Mutations in a minibinder against an archaeal 4Fe-4S dicluster domain-containing protein

Target sequence: MDSEGRRGIMLKKFVGVDPDKCTGCRICELVCSFEKEGVYNPRKSRIRVVRLGTVVNVAITCRLCDEPACVRACPREALTQDENGVIRVDNDKCDGCGWCVEACEFGAIMIHPELGKAYVCDLCDGDPQCIKWCPEEALELTTEEIVAQKARISTTRKLFEEFV

Starting binder sequence: PPSMYELARKVRRLLIEEYGEDYYNYVVRDEDYDPYAIEKVIELIMRKFGLSEEMARYAMVYVIHMYRQQQ

Folding the sequences together gives this model.
């Protein structure tokens, strides 16, 4: 950790996926909706699984960006980023306009299907249940650099298996 | 140790024995569930399997997952 605290900001972690382990089962979506809202409804989950053919399974959550486009895009100033990097939504100010959804390059923030307000992963205040209950242990708190490295390694391995 | 899938299969058998093959609609309905019914199910799971409340609740997540896979 450097003396300027910038390493701490650069080391802010988010829920990422190991593509070699993830099967795309979507249990994390049920876990998240139950943890956050007491219901078993994937449409209320803050983590989303995307299956890209047979090669890539990606779990998408908020990346806790250094300069969050979703905050800058909000015309009501309903979104703020706290000191841990978590995006907080003020439901009294949010009108559900969806500009934050358009601004997020990861698709990690969404409009709640019943409340009509923005909602996003909050890391379960440091105890992410989606990680804890993943049957393949494919989710972890990680960084952009680590996720990119694992994706490159996974793709290379699958290409070698294809040539065997 | 048994996987969560193995535990969930045992829980599913218990629920079928207690509530019938339509156990899902009895205790967990779509997006509107009866909190009292789910708490009774959780207590049953805890007693029958000697589980913590946390383990029982998340075993139920896996049961729901398996049910939805069958459609």
């Amino acid at each position: 950790m450097d003396s300027e605290g910038r390493r701490g900001i650069m080391l802010k972690k988010f829920v990422g996926v190991d593509p070699d382990k993830c099967t795309g089962c979507r249990i994390c979506e049920l876990v998240c909706s139950f943890e956050k809202e007491g219901v078993y409804n994937p449409r209320k989950s803050r983590i989303r699984v995307v299956r890209l053919g047979t090669v890539v399974n990606v779990a998408i959550t908020c990346r806790l960006c250094d300069e969050p486009a979703c905050v800058r895009a909000c015309p009501r100033e309903a979104l703020t980023q706290d000191e841990n990097g978590v995006i907080r939504v003020d439901n009294d100010k949010c009108d559900g306009c969806g500009w934050c959804v358009e601004a997020c390059e990861f698709g990690a923030i969404m409009i709640h299907p019943e409340l009509g307000k923005a909602y996003v992963c909050d890391l379960c205040d440091g105890d992410p249940q989606c990680i804890k209950w993943c049957p393949e242990e494919a989710l972890e708190l990680t960084t952009e650099e680590i996720v990119a490295q694992k994706a490159r390694i996974s793709t290379t391995r699958k290409l070698f298996e294809e040539f065997v | 140790p048994p996987s969560m899938y193995e535990l969930a299969r045992k829980v599913r058998r218990l629920l079928i024995e207690e509530y019938g093959e339509d156990y899902y609609n009895y205790v967990v309905r779509d997006e509107d569930y009866d909190p009292y019914a789910i708490e009774k199910v959780i207590e049953l799971i805890m007693r029958k399997f000697g589980l913590s409340e946390e383990m029982a609740r998340y075993a139920m997540v896996y049961v729901i997952h398996m049910y939805r896979q069958q459609q």

All structures and outcomes below were computed, and none reflects a measured affinity.

1. Binder tyrosine 33 was changed to proline, isoleucine 64 to valine and arginine 68 to tyrosine. Tyr33 had touched target Val39 and hydrogen-bonded to the Gly38 backbone, Ile64 had rested on target Tyr40, and Arg68 had bonded to that residue's backbone. Predicted binding was improved, and all three mutations were kept. Pro33 made no lasting contact, but Val64 met target Leu30 and Tyr40, and Tyr68 met Leu30 and Pro42. Binder Asp32 gained a hydrogen bond to target Asn41 and a salt bridge to Lys44. Added nonpolar packing may have helped, though no mutation could be credited alone.

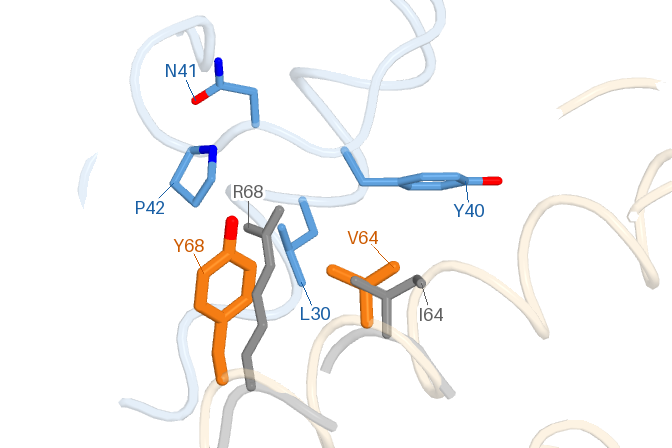
Arginine 68 to tyrosine and isoleucine 64 to valine near target Leu30, Tyr40 and Pro42, with old side chains gray, new ones orange and target residues blue. These views use one predicted model apiece and draw its polar contacts as dashes; the text follows the consensus of the predictions, so the two can differ.

2. In binder helix 4, tyrosine 58 became phenylalanine and valine 61 became glutamate. Tyr58 had contacted target Val31 and Trp133 and hydrogen-bonded to Glu35, while Val61 had sat against Leu30, Val31 and Tyr40. The pair was predicted to be severely damaging, and the mutant could not be placed reliably on the target. Burying a charge among nonpolar residues was a likely cost, as was losing the hydroxyl that bonded to Glu35.

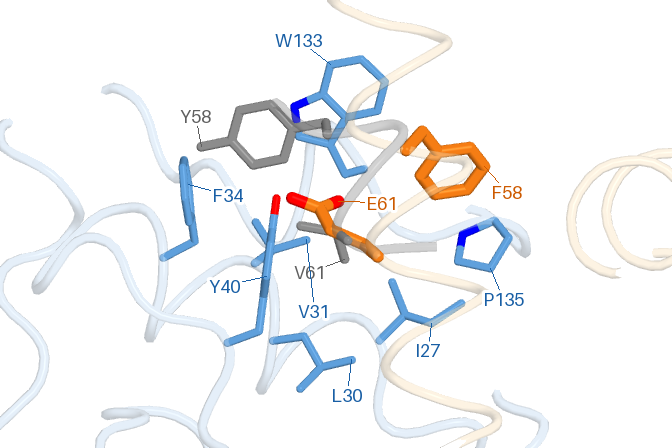
Valine 61 to glutamate and tyrosine 58 to phenylalanine near target Leu30, Val31, Tyr40 and Trp133.

3. Binder valine 64, which lay against target Leu30 and Tyr40, was mutated to glycine. Predicted binding was sharply reduced. Gly64 only grazed Leu30 and no longer reached Tyr40. Removing the side chain probably left a hydrophobic gap, and glycine may also have loosened the helix.

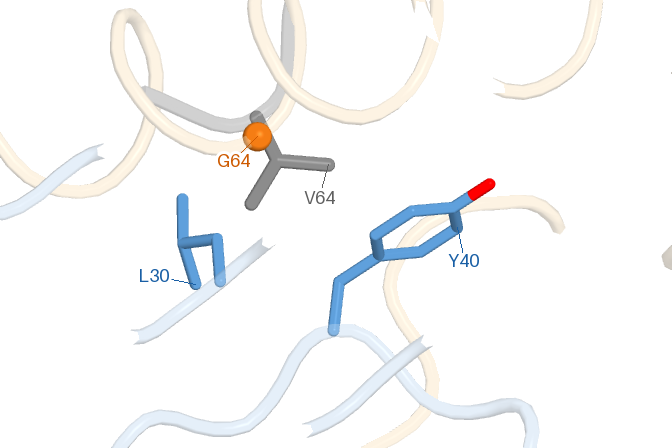
Valine 64 to glycine beside target Leu30 and Tyr40.

4. This mutant changed binder glutamate 31 to lysine, tyrosine 58 to leucine and tyrosine 62 to phenylalanine. Glu31 had no stable contact, and Tyr58 touched target Val31, Trp133 and Glu35. Tyr62 lay on target Ile27 and Pro135 and hydrogen-bonded to the Trp133 backbone. The predicted effect was negative. Lys31 brushed target Glu114, Leu58 kept only Trp133, and Phe62 kept only Ile27. Losing both tyrosines' hydrogen bonds and some of their packing plausibly contributed.

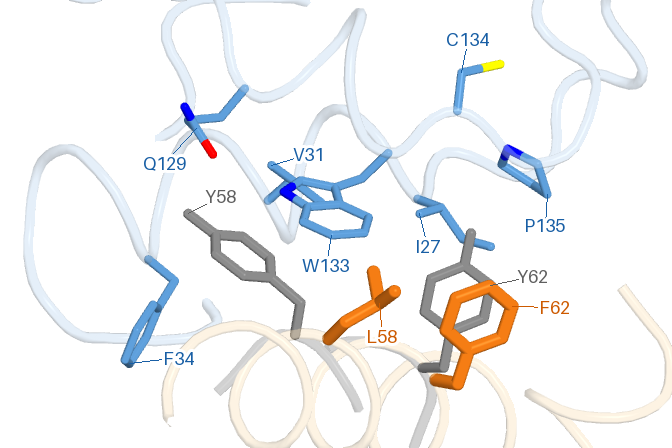
Tyrosine 58 to leucine and tyrosine 62 to phenylalanine near target Ile27, Val31, Trp133 and Pro135.

5. Isoleucine 38, in binder helix 3 and just within reach of target Gly38, was changed to arginine. The calculation favored this mutation, and it was carried forward. Arg38 hydrogen-bonded to the Gly38 backbone, suggesting that a long donor side chain suited this target loop. Binder Val61 also gained target Phe34 and binder Tyr68 bonded to the target Tyr40 backbone, although binder Asp32 and Arg57 lost hydrogen bonds.

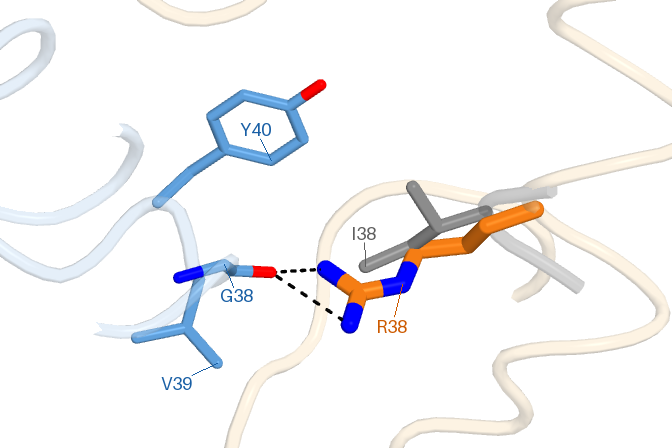
Isoleucine 38 to arginine beside target Gly38, Val39 and Tyr40.

6. Binder methionine 55 went to leucine, valine 61 to leucine and tyrosine 68 to isoleucine. Met55 had touched target Trp133; Val61 had touched Leu30, Val31, Phe34 and Tyr40; and Tyr68 had touched Leu30, Pro42 and the Tyr40 backbone. Predicted binding was reduced. Both leucines kept the same partners, while Ile68 retained only Leu30. The larger residue at 61 may have crowded its site, but the contacts did not settle the cause.

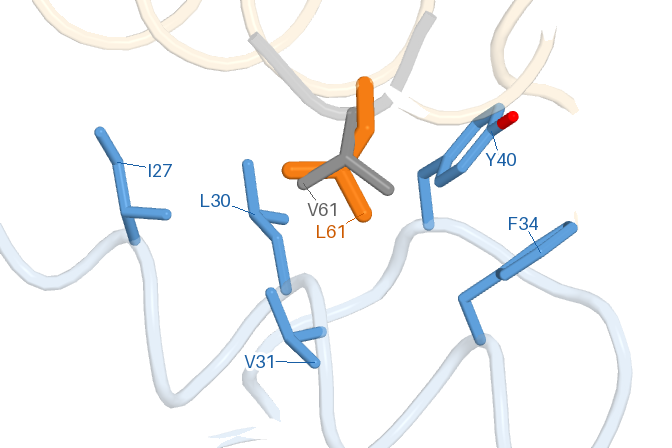
Valine 61 to leucine among target Leu30, Val31, Phe34 and Tyr40.

7. Binder valine 28, a loop residue touching target Tyr40, was changed to phenylalanine. Valine 41 to threonine and isoleucine 42 to valine were added in helix 3, where neither residue had a steady partner. The combination was predicted to be advantageous and became the best design so far. Phe28 stayed on Tyr40, binder Asp30 gained a bond to the Tyr40 backbone, and Thr41 and Val42 remained out of contact. An aromatic ring may have covered Tyr40 better, though its effect was not isolated.

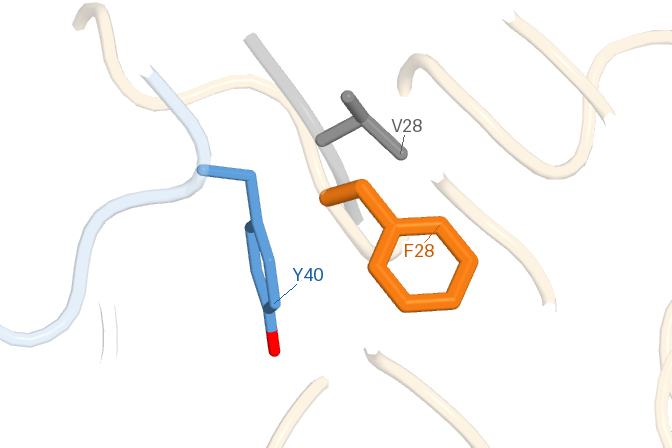
Valine 28 to phenylalanine beside target Tyr40.

8. Binder glutamate 54 became methionine, methionine 55 became tyrosine and arginine 57 became histidine. The first two had touched target Trp133, with Glu54 also forming a salt bridge to Lys132, and Arg57 had lain on Phe34. The calculation disfavored the mutant. The packing partners stayed the same, but the salt bridge and the bond from binder Asp30 to target Tyr40 disappeared. Binder His65 gained a bond to the target Cys25 backbone. These mixed changes gave no clear explanation.

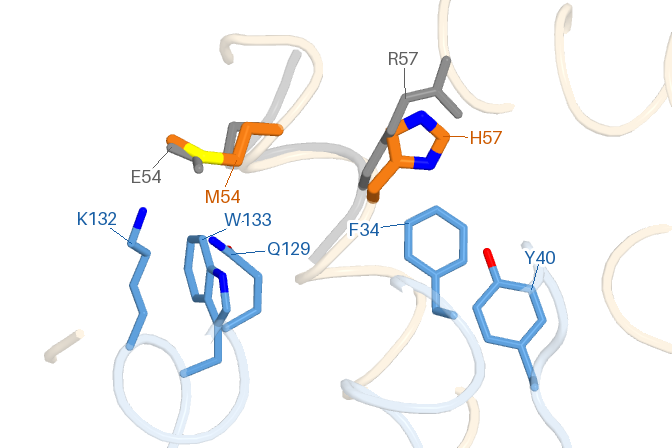
Glutamate 54 to methionine and arginine 57 to histidine near target Phe34, Lys132 and Trp133.

9. Binder arginine 57, on target Phe34, was changed to leucine, and valine 64, on target Leu30 and Tyr40, to tryptophan. The predicted effect was strongly negative. Both kept their partners, and Trp64 added a bond to the Tyr40 backbone. However, binder Asp30 and Tyr68 lost their bonds to that backbone, and Tyr68 left target Leu30. The bulky indole may have displaced its neighbours, though Leu57 could share the blame.

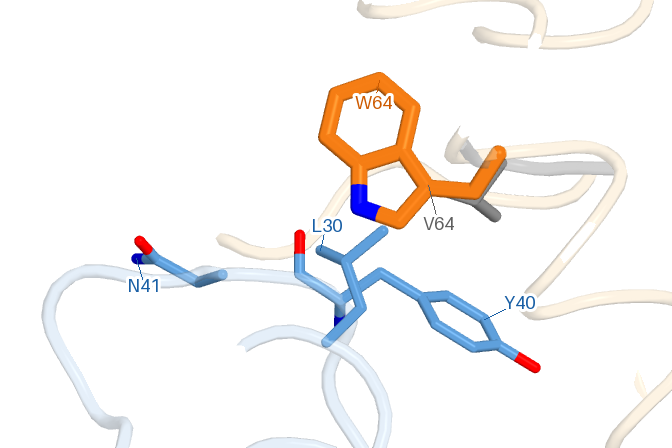
Valine 64 to tryptophan near target Leu30, Tyr40 and Asn41.

10. Binder glutamate 54, which paired with target Lys132 and touched Trp133, was shortened to aspartate. Predicted binding was essentially unchanged, and Glu54 stayed. Asp54 made only glancing contact with either residue, so a close salt bridge appeared dispensable.

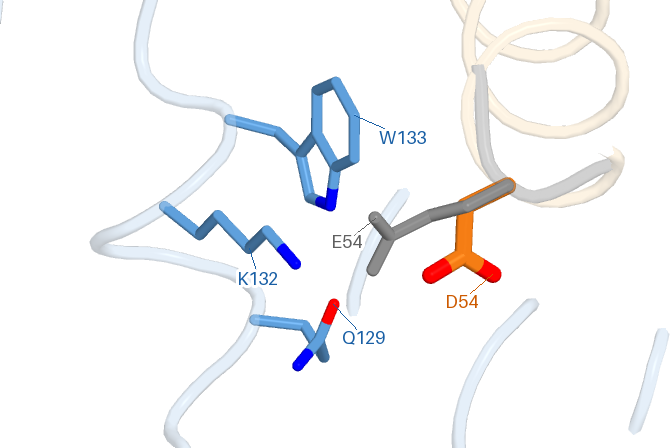
Glutamate 54 to aspartate near target Lys132 and Trp133.

11. Binder phenylalanine 28 went to isoleucine, arginine 57 to tyrosine and tyrosine 62 to methionine. Phe28 had touched target Tyr40, Arg57 had touched Phe34, and Tyr62 had touched Ile27, Pro135 and the Trp133 backbone. Predicted binding was greatly reduced. Ile28 scarcely reached Tyr40, Tyr57 stayed on Phe34, and Met62 kept only Ile27. In binder helix 1, Met4 lost target Trp133 and Tyr5 lost Ile27 and Pro135, hinting that Tyr62 had helped seat that helix.

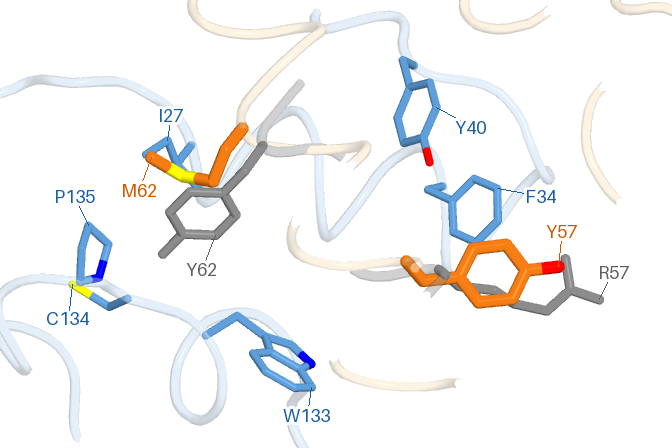
Tyrosine 62 to methionine and arginine 57 to tyrosine near target Ile27, Phe34, Trp133 and Pro135.

12. Binder tyrosine 36, without a steady contact, became glutamate, and tyrosine 68, which touched target Leu30 and bonded to the Tyr40 backbone, returned to arginine. The predicted effect was positive, and both mutations were retained. Arg68 kept the backbone bond and lay against Tyr40 instead of Leu30. Glu36 found no partner, and the contacts did not reveal which mutation helped.

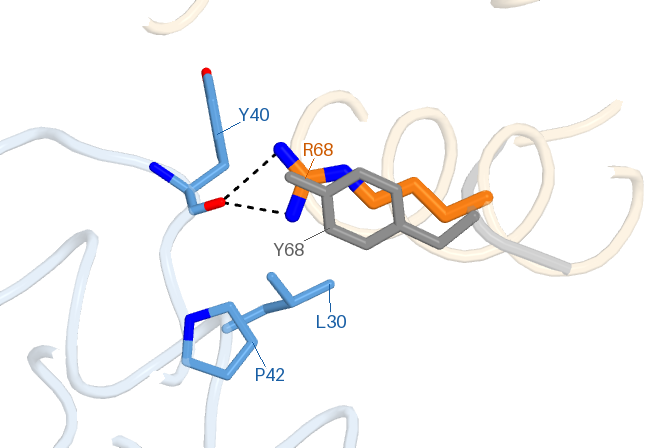
Tyrosine 68 to arginine near target Leu30, Tyr40 and Pro42.

13. This mutant changed binder methionine 4 to lysine, arginine 38 to isoleucine and methionine 55 to tyrosine. Both methionines had flanked target Trp133, and Arg38 had touched Tyr40 and bonded to the Gly38 backbone. The set was predicted to be damaging. Lys4 and Tyr55 still met Trp133, while Ile38 kept Tyr40 but lost the hydrogen bond. That loss probably mattered, given the earlier gain from arginine alone.

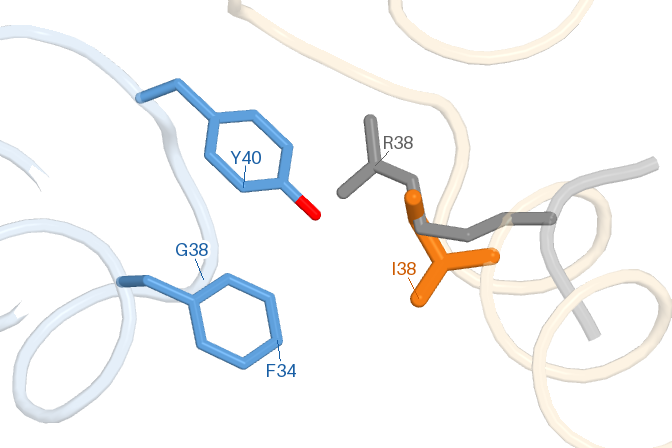
Arginine 38 to isoleucine near target Phe34, Gly38 and Tyr40.

14. Binder methionine 4 was changed to glutamine, arginine 38 to lysine and tyrosine 58 to arginine. Met4 had contacted target Trp133; Arg38, Gly38 and Tyr40; and Tyr58, Val31, Phe34, Glu35 and Trp133. The calculation strongly disfavored this mutant. Gln4 lost contact, Lys38 shifted to Phe34, and Arg58 kept only Trp133. Binder Tyr5 also lost its packing and Glu54 its salt bridge. Arginine likely could not fill the largely nonpolar site that the Tyr58 ring had occupied.

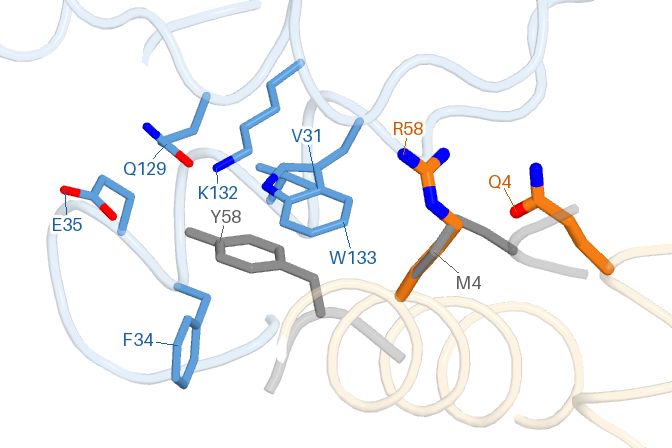
Tyrosine 58 to arginine and methionine 4 to glutamine near target Val31, Phe34, Glu35 and Trp133.

15. Binder arginine 68, lying on target Tyr40 and bonded to its backbone, was mutated to methionine. The change was predicted to be tolerated, with no clear gain, so Arg68 remained. Met68 touched target Leu30 instead, and this hydrophobic contact may have offset the lost ones.

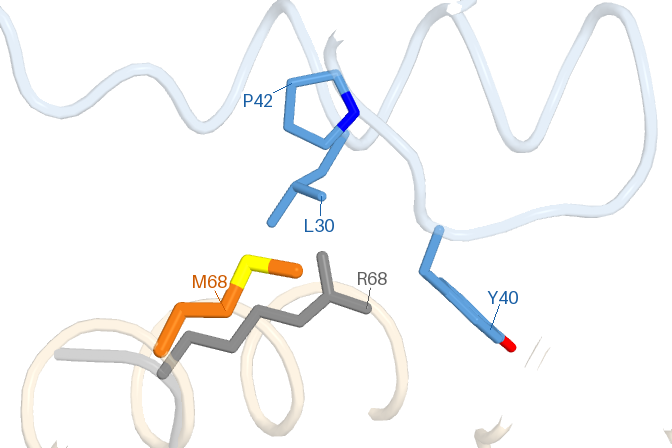
Arginine 68 to methionine near target Leu30, Tyr40 and Pro42.

16. Binder aspartate 30 became lysine, arginine 57 became proline and tyrosine 62 became asparagine. Asp30 had skimmed target Tyr40, Arg57 had touched Phe34, and Tyr62 had contacted Ile27, Pro135 and the Trp133 backbone. Predicted binding was drastically reduced, with no trustworthy binding arrangement. Proline may have distorted helix 4, and asparagine was probably too small and polar to replace the ring.

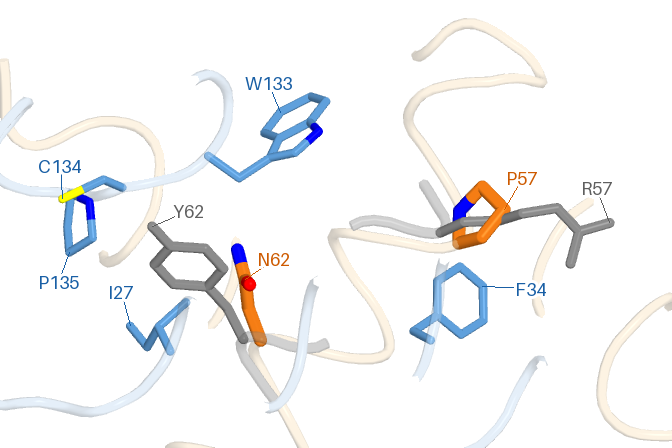
Tyrosine 62 to asparagine and arginine 57 to proline, overlaid on the earlier design's pose near target Ile27, Phe34, Trp133 and Pro135.

17. Binder tyrosine 58 went to histidine, valine 64 to arginine and arginine 68 to glutamine. Tyr58 had touched target Val31, Phe34, Glu35 and Trp133, and the other two had touched Tyr40. The mutations were predicted to be highly damaging, and the binder's position became uncertain. A shorter ring at 58 and a long, charged side chain at 64 plausibly both fitted poorly.

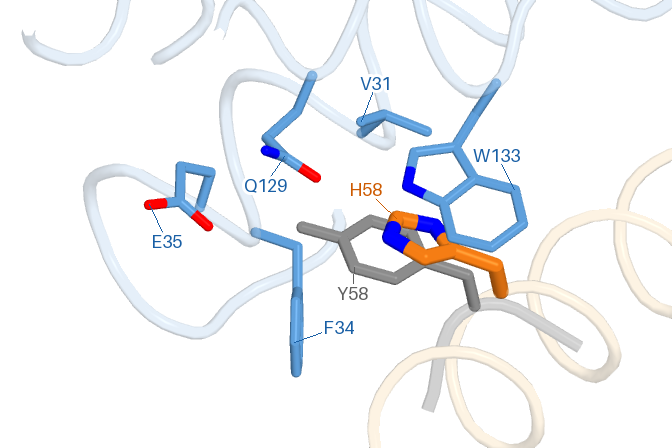
Tyrosine 58 to histidine near target Val31, Phe34, Glu35 and Trp133.

The best design overall was mutant 12, which had a confidently modelled interface and much better predicted binding than the start. It carried Phe28, Pro33, Glu36, Arg38, Thr41, Val42 and Val64, with Arg68 restored.

Final binder sequence: PPSMYELARKVRRLLIEEYGEDYYNYVFRDEDPDPEAREKTVELIMRKFGLSEEMARYAMVYVVHMYRQQQ

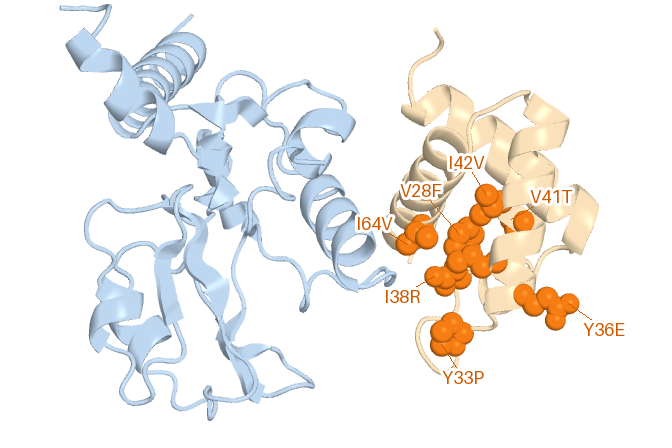
The final complex, with the target pale blue, the binder pale orange and side chains differing from the start as orange spheres.

For this target, the predictions favored a binder whose helix 4 covered a mostly hydrophobic surface. They favored tyrosine at binder 58 and 62, combining ring packing with hydrogen bonds to target Glu35 and the Trp133 backbone, and compact valines at 61 and 64 against the Leu30, Val31, Phe34 and Tyr40 patch. Arginine was favored at binder 38, where it reached the target Gly38 backbone.

The favored design also placed Phe28 on target Tyr40, Met4 and Met55 on Trp133, and Arg57 on Phe34, while the unmutated Tyr5 and His65 met Ile27. Binder position 54 accepted glutamate or aspartate, and 68 accepted arginine or methionine.

The calculation argued against glycine at 64. It also disfavored mutants with bulk or charge at 61 or 64, proline in helix 4, or replacements for Tyr58 or Tyr62, although those mutations were only tested alongside others.